Side-chain recognition between a minibinder and the toxin RelE

A helical binder to this site on the addiction module toxin RelE had to match a chemically mixed surface, where aromatic and aliphatic side chains lay beside amides and charged groups. Covering such a surface means fitting its nonpolar shapes while compensating any polar group that loses contact with water.

Target sequence: MRYRVFKTRGFAASARKARIDDAELVLAMGAVVRGQADNLGGGVWKKRLNENRHRSIVLARGGCYWIFQFLFAKSDQGNISQQELKAFRALAKAYENLSSRQIGQLLEMREFVEIAYEQAV

Starting binder sequence: NDDDDDANLTPAQRAVKRKRLEALEAAAAETRYQYRQSKIPRIFREVDHMMLVIIRLMAKALQ

Predicted starting complex, target first:
């Protein structure tokens, strides 16, 4: 596999409530990795989900780790603010500072959940 | 495994990681400030949570 897909504990809870399953998340992340999402800079991306009813914030680490960080309904919030974007960029930087062992610790703590998928090739 | 834990860090590597931790702590303090100022704090609360978790992991690796 060329990249790995994760969701945070908070994102997983929000996705469950919105009834967005992992199959949709995998397809969406493939699109993000191909650049079919809004690149907000600093490793922060915005991707439309759930027939355009939701937005997700995706953070990239090193091009190989892609993290669903935050989910919001279009009805609950418009575009994210500059201060919110700054916060996400700081978090993306924080993920860049972690070792692969420390990413594994986030999985052990259930702060991250890895989404397994099969590549079509 | 090239991303090693606290057992294999050189003094130079420790200094770099300490500077990164200090920068992260500063960014986390800013996020917490925005959390306290926001009427719709949900994003800042989620970011603050993850920043705190990461800070704890990085600090433990430096012990």
């Amino acid at each position: 596999m060329r990249y790995r897909v994760f969701k945070t504990r908070g994102f997983a809870a929000s996705a469950r409530k919105a009834r967005i399953d992992d199959a949709e998340l995998v397809l969406a992340m493939g699109a993000v990795v191909r650049g079919q999402a809004d690149n907000l800079g600093g490793g922060v991306w915005k991707k439309r989900l759930n027939e355009n009813r939701h937005r997700s914030i995706v953070l990239a680490r090193g091009g190989c780790y892609w993290i669903f960080q935050f989910l919001f309904a279009k009805s609950d919030q418009g575009n994210i603010s500059q201060q919110e974007l700054k916060a996400f960029r700081a978090l993306a930087k924080a993920y860049e500072n972690l070792s692969s062992r420390q990413i594994g610790q986030l999985l052990e703590m259930r702060e991250f959940v890895e989404i397994a998928y099969e590549q079509a090739v | 495994n090239d991303d090693d834990d606290d057992a294999n860090l050189t003094p130079a590597q420790r200094a770099v990681k300490r500077k990164r931790l200090e920068a992260l702590e500063a960014a986390a303090a800013e996020t917490r400030y925005q959390y306290r100022q926001s009427k719709i704090p949900r994003i800042f609360r989620e970011v603050d949570h993850m920043m705190l978790v990461i800070i704890r992991l990085m600090a433990k690796a430096l012990q």

All structures, and all gains, losses and ties in affinity, were estimated by computation rather than measured.

In the starting model, helix 2 of the 63-residue binder ran from target Phe70, along Phe88, Leu91 and Tyr95, to Leu106. Helix 1 met target Gln83, Ala94 and Asn97. Each variant was compared with its parent, the best design up to that point.

1. R42K was expected to leave affinity essentially unchanged, and the parent was kept. In helix 2, binder Arg42 had rested against target Phe70 and hydrogen-bonded to the backbone of Leu71. Lysine, also long and cationic, preserved the ring contact without the hydrogen bond, which suggested that this bond added little.

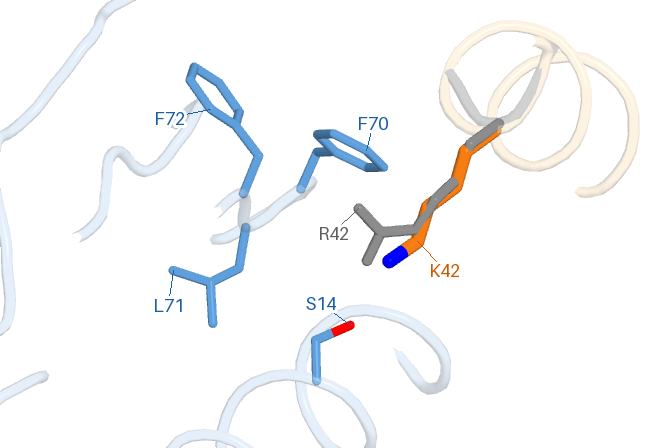
R42K is shown with target Ser14, Phe70, Leu71 and Phe72, with the old side chain in gray, the new one in orange and target residues in blue. Only one of the repeated predictions is pictured each time, with dashes for its possible hydrogen bonds; the discussion ignores those that don't recur across predictions.

2. H49N was expected to enhance affinity, and this variant became the parent. Binder His49, in helix 2, had touched and hydrogen-bonded to target Glu111, whereas asparagine made no lasting contact. The neighboring binder Met50, however, gained contacts with target Thr8 and Phe112. The benefit may have come indirectly, through better seating of the methionine.

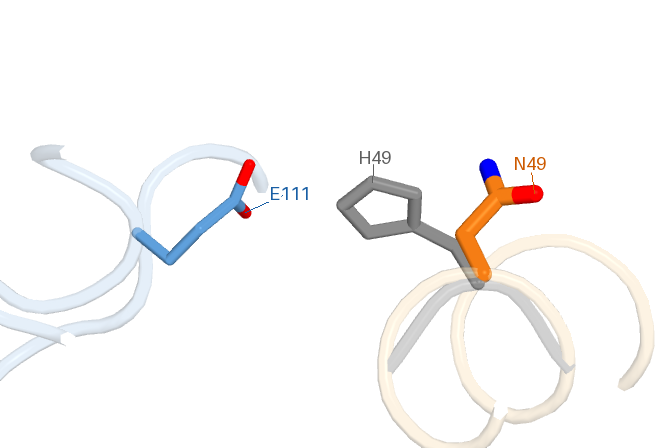
H49N is shown beside target Glu111.

3. The double mutation D6E/E46Q was predicted to enhance affinity and was carried forward. Binder position 6, in the N-terminal loop, had no persistent target contact before or after, while Gln46 in helix 2 lay against target Phe70 as glutamate had. Elsewhere, binder Asp5 gained packing and a salt bridge with target Arg101, and binder Arg42 lost a hydrogen bond to target Ser14. A neutral amide may be easier than a carboxylate to desolvate beside a ring, but neither mutation could be credited alone.

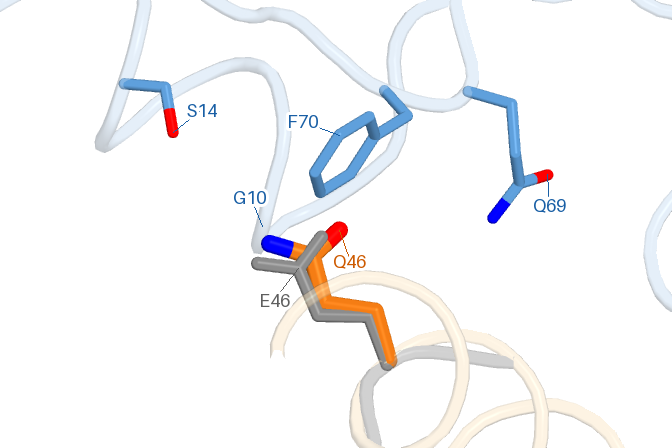
E46Q is shown with target Gly10, Ser14, Gln69 and Phe70.

4. For I43V, no appreciable change in affinity was expected, so isoleucine stayed. Valine at this helix 2 position still reached target Phe70, Glu84 and Phe88, and one carbon fewer was apparently tolerable. The link between binder Asp5 and target Arg101 disappeared without evident cost.

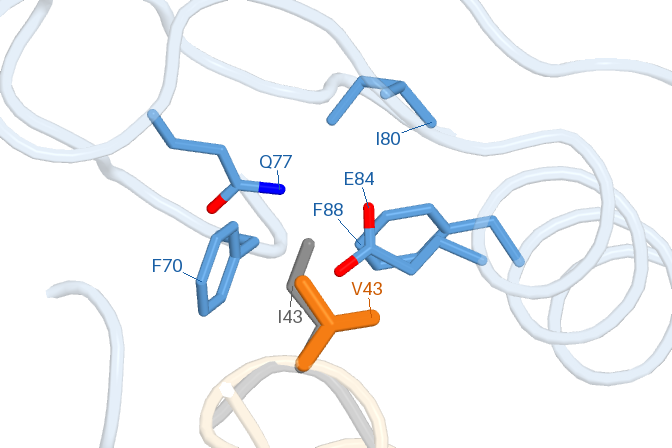
I43V is shown among target Phe70, Gln77, Ile80, Glu84 and Phe88.

5. A27P was expected to reduce affinity greatly. Binder Ala27, in helix 1, had only grazed target Ala90, and proline held no stable contact. The binder shifted: its Met51 gained target Ala94, but its Arg20 left target Asn97 and its Asp5 left target Arg101. Proline cannot donate a backbone hydrogen bond, so distortion of the helix was a plausible cause.

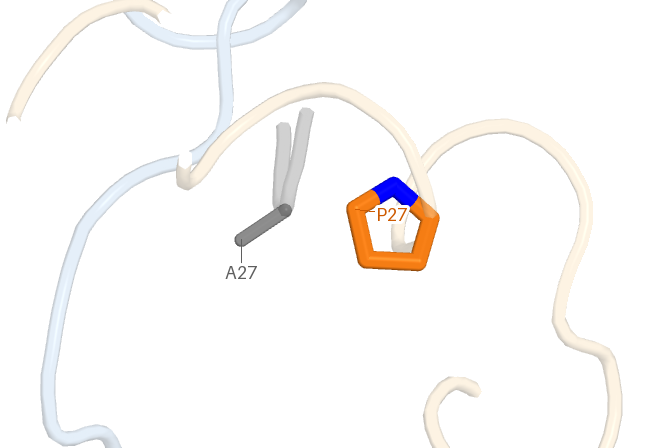
A27P is shown with the old binder superimposed on the new pose.

6. Q46S was predicted to be neutral for affinity, and glutamine was retained. The shorter serine still met target Phe70, although binder Asp5 again parted from target Arg101. This helix 2 position seemed to accept neutral polar side chains of different lengths.

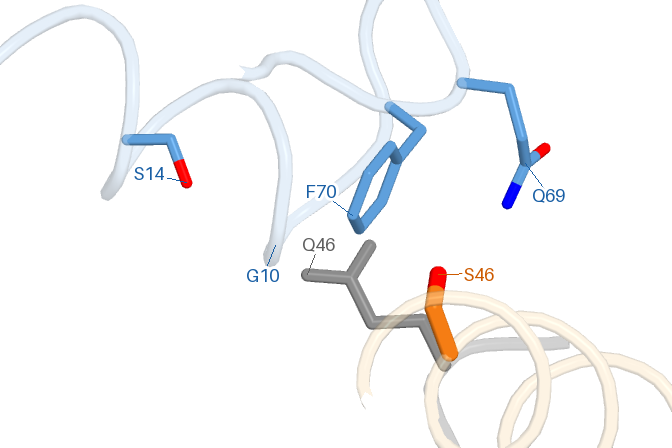
Q46S is shown near target Gly10, Ser14, Gln69 and Phe70.

7. With V53Y, affinity was expected to fall. Tyrosine in helix 2 contacted target Met109 and Glu111, just as valine had. Binder Leu24 and Met58 gained contacts with target Asn97, and binder Met51 with target Ala94, while the loop lost its Asp5 link to target Arg101. The ring may have fitted poorly in a space suited to valine, though the contacts did not establish this.

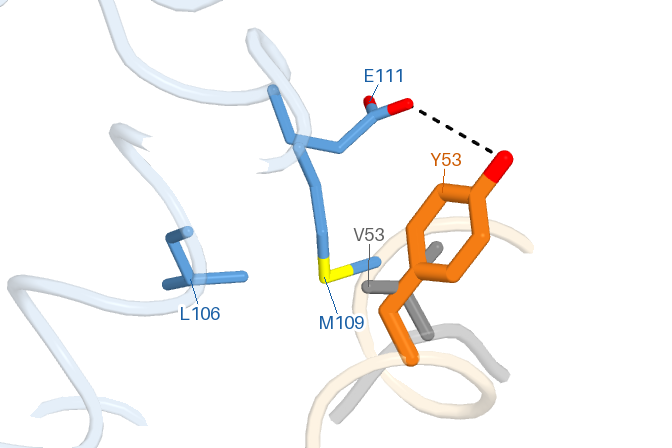
V53Y is shown with target Leu106, Met109 and Glu111.

8. D5Y left the expected affinity about the same and was not adopted. Binder Asp5 had lain against target Arg101 and formed a salt bridge with it, whereas tyrosine found no steady partner. An ion pair on a loop competes with hydration and restricts motion, which could explain why this one was dispensable.

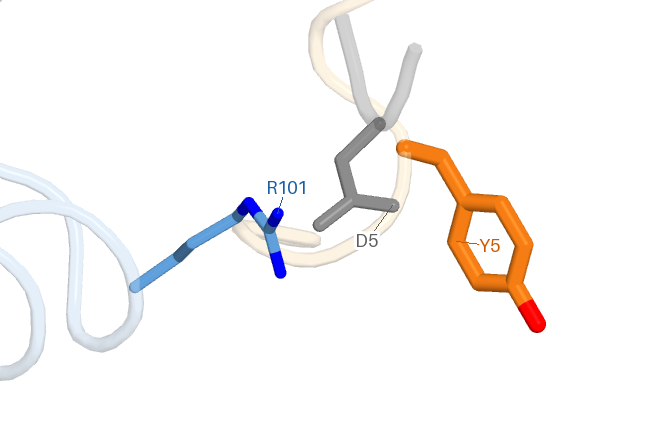
D5Y is shown with target Arg101.

9. F44N was expected to reduce affinity sharply. In helix 2, binder Phe44 had covered target Gln83, Glu84 and Ala87, but asparagine merely brushed the last two. Binder Val53 also lost target Glu111, and binder Asp5 lost target Arg101. New contacts from binder Glu6, Ile40 and Met58 to target Ser99, Gln77 and Asn97, respectively, did not compensate. The ring probably mattered because it buried both the alanine and the carbon portions of the polar side chains.

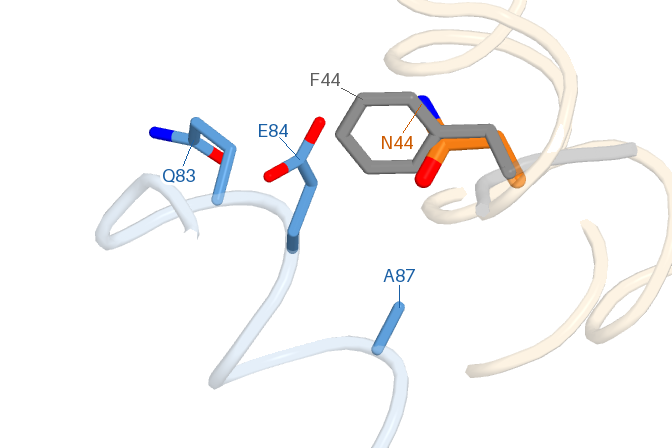
F44N is shown beside target Gln83, Glu84 and Ala87.

10. A large reduction in affinity was predicted for I54E. Binder Ile54, in helix 2, had nestled against target Ala94, Tyr95 and Leu98. The variant could not be placed reliably on the target, so its contacts were unknown. The likely difficulty was the cost of stripping water from a carboxylate on a hydrophobic patch.

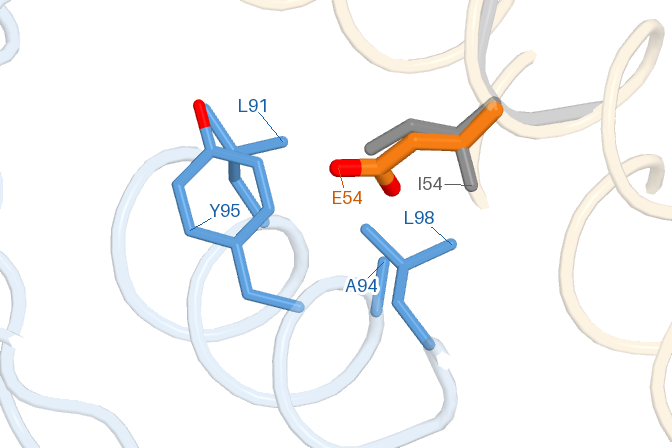
I54E is shown with target Leu91, Ala94, Tyr95 and Leu98.

11. V53K was expected to reduce affinity. Lysine kept valine's contacts with target Met109 and Glu111 and added a salt bridge to the latter. Binder Met51 and Met58 gained contacts, but binder Met50 lost target Thr8 and binder Asp5 lost target Arg101. As with tyrosine, a larger side chain may have disturbed the local fit, and complementary charge was not enough to offset the loss.

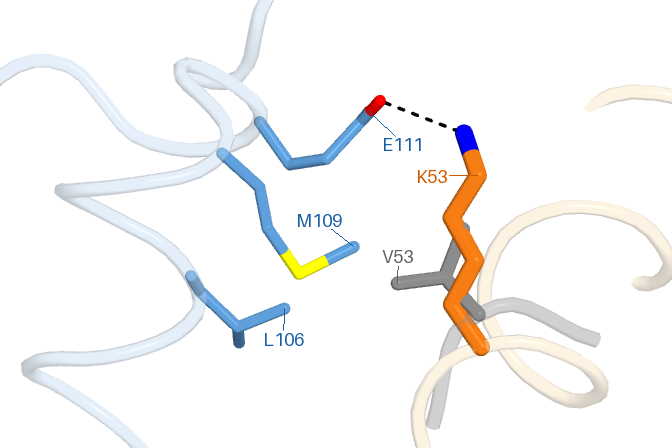
V53K is shown near target Leu106, Met109 and Glu111.

12. A27V was predicted to reduce affinity severely. Valine turned alanine's glancing contact with target Ala90 into closer packing, and binder Met58 reached target Asn97, while binder Asp5 ceased to pack against target Arg101. These changes hardly explained so large an effect. Valine and proline are both bulkier than alanine and less favorable within a helix, so crowding or helix strain could account for both results.

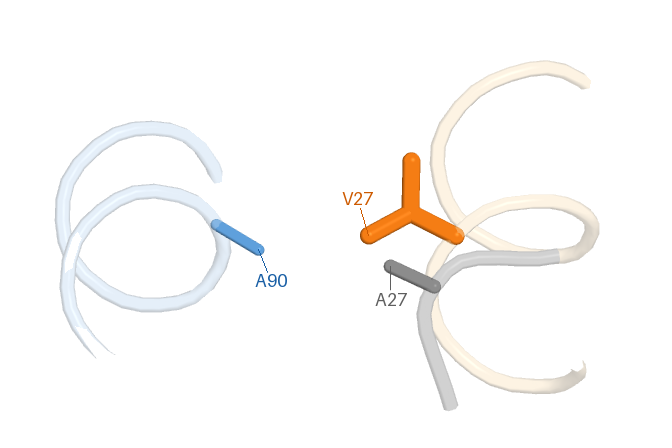
A27V is shown beside target Ala90.

13. R20Q was expected to enhance affinity, and it joined H49N and D6E/E46Q in the parent. Binder Arg20, in helix 1, had simply leaned on target Asn97. Glutamine maintained that contact and added a hydrogen bond. Amides offer each other both donors and acceptors, and this pairing was a reasonable explanation for the gain.

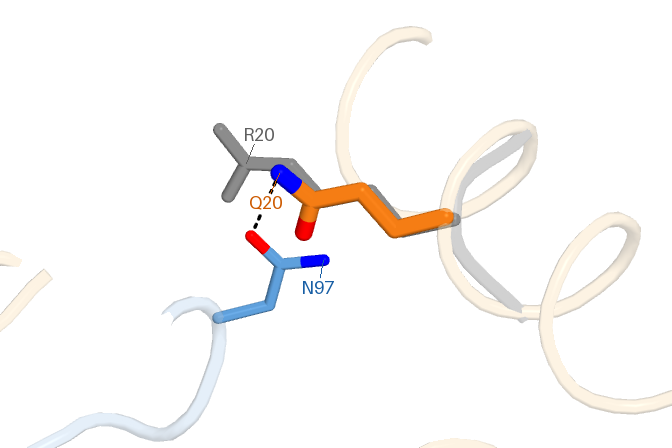
R20Q is shown with target Asn97.

14. I43V, now made in the parent carrying Gln20, again had little effect on expected affinity and was not kept. Contacts with target Phe70, Glu84 and Phe88 persisted. Agreement in two backgrounds suggested that either branched aliphatic residue could serve this patch.

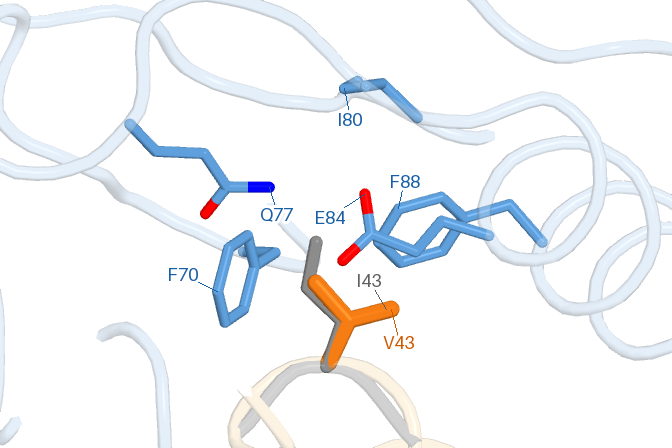
I43V is shown with target Phe70, Gln77, Ile80, Glu84 and Phe88.

15. M50W was expected to reduce affinity greatly. In helix 2, tryptophan retained methionine's contacts with target Thr8, Leu91, Tyr95 and Phe112, reached Glu111 and hydrogen-bonded to Tyr95. Around it, binder Val47, Val53 and Ile54 lost target Leu91, Met109 and Ala94, respectively, although binder Met51 gained target Ala87 and binder Ile54 gained target Leu106. The rigid indole appeared to make its own contacts at the expense of its neighbors' fit.

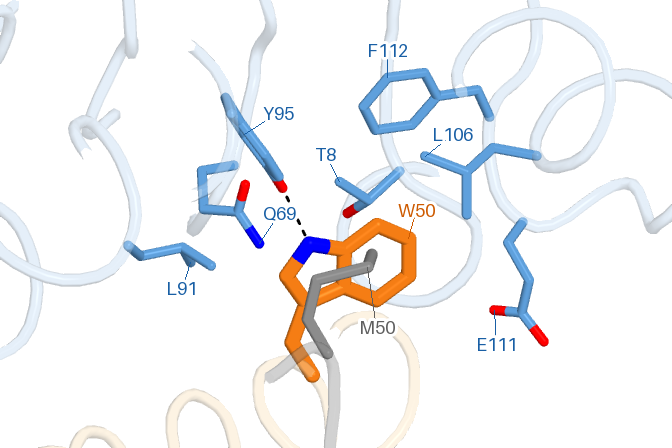
M50W is shown among target Thr8, Leu91, Tyr95, Glu111 and Phe112.

16. Lower affinity was expected for V53G/A61V, both in helix 2. Glycine gave up the contacts with target Met109 and Glu111, while binder position 61 only skimmed target Gln102 as either alanine or valine. Lost packing and glycine's backbone flexibility were plausible causes, but the effects of the two mutations were not separated.

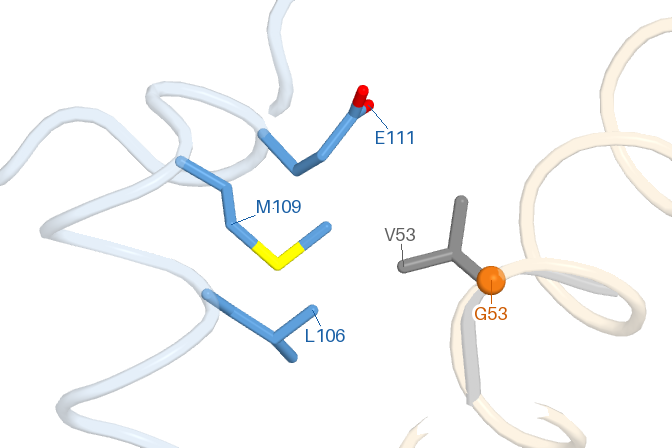
V53G is shown with target Leu106, Met109 and Glu111.

17. The reversion N49H was expected to leave affinity about level, so asparagine remained. Histidine recovered its packing and hydrogen bond with target Glu111, while binder Met50 lost target Thr8. These changes may have offset one another. The earlier advantage of asparagine was not reproduced, suggesting that it depended on the surrounding sequence.

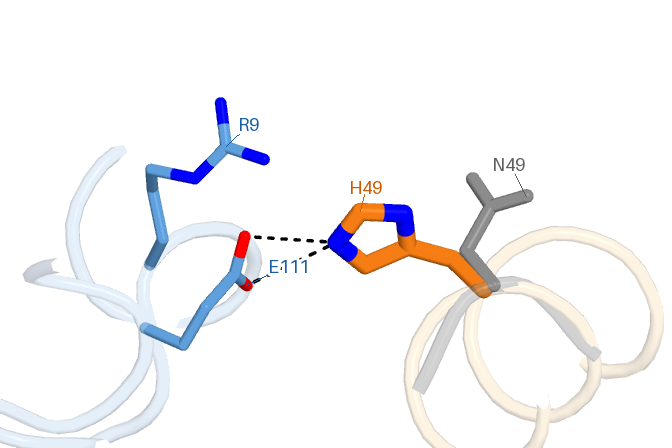
N49H is shown with target Arg9 and Glu111.

The best design was variant 13, which carried D6E/R20Q/E46Q/H49N. Together these mutations were expected to enhance affinity greatly over the starting binder, and the interface was predicted with confidence.

Final binder sequence: NDDDDEANLTPAQRAVKRKQLEALEAAAAETRYQYRQSKIPRIFRQVDNMMLVIIRLMAKALQ

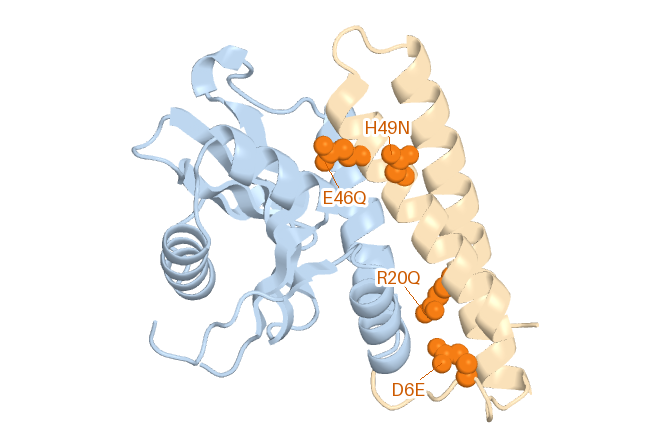
The whole final complex is shown with the target in pale blue, the binder in pale orange and the side chains that differ from the start as orange spheres.

The predictions favored a closely fitted nonpolar face on binder helix 2. That face called for a broad hydrophobic side chain such as Phe44 over target Gln83, Glu84 and Ala87, a flexible Met50 against target Leu91, Tyr95 and Phe112, a compact Val53 beside target Met109, and an aliphatic Ile54 against target Ala94, Tyr95 and Leu98. Binder position 43 accepted isoleucine or valine. Binder Val47, Met51 and Leu57 completed the face but were not varied.

Around this face, the predictions favored neutral amides on the binder, most clearly Gln20 opposite target Asn97. Support was less direct for binder Gln46, which arrived with Glu6 and could be replaced by serine, and was dependent on background for Asn49. They disfavored proline or valine in place of binder Ala27, a small polar residue at 44, a negative charge at 54, and extra bulk at 50 or 53, even when the larger residue brought a new hydrogen bond or salt bridge.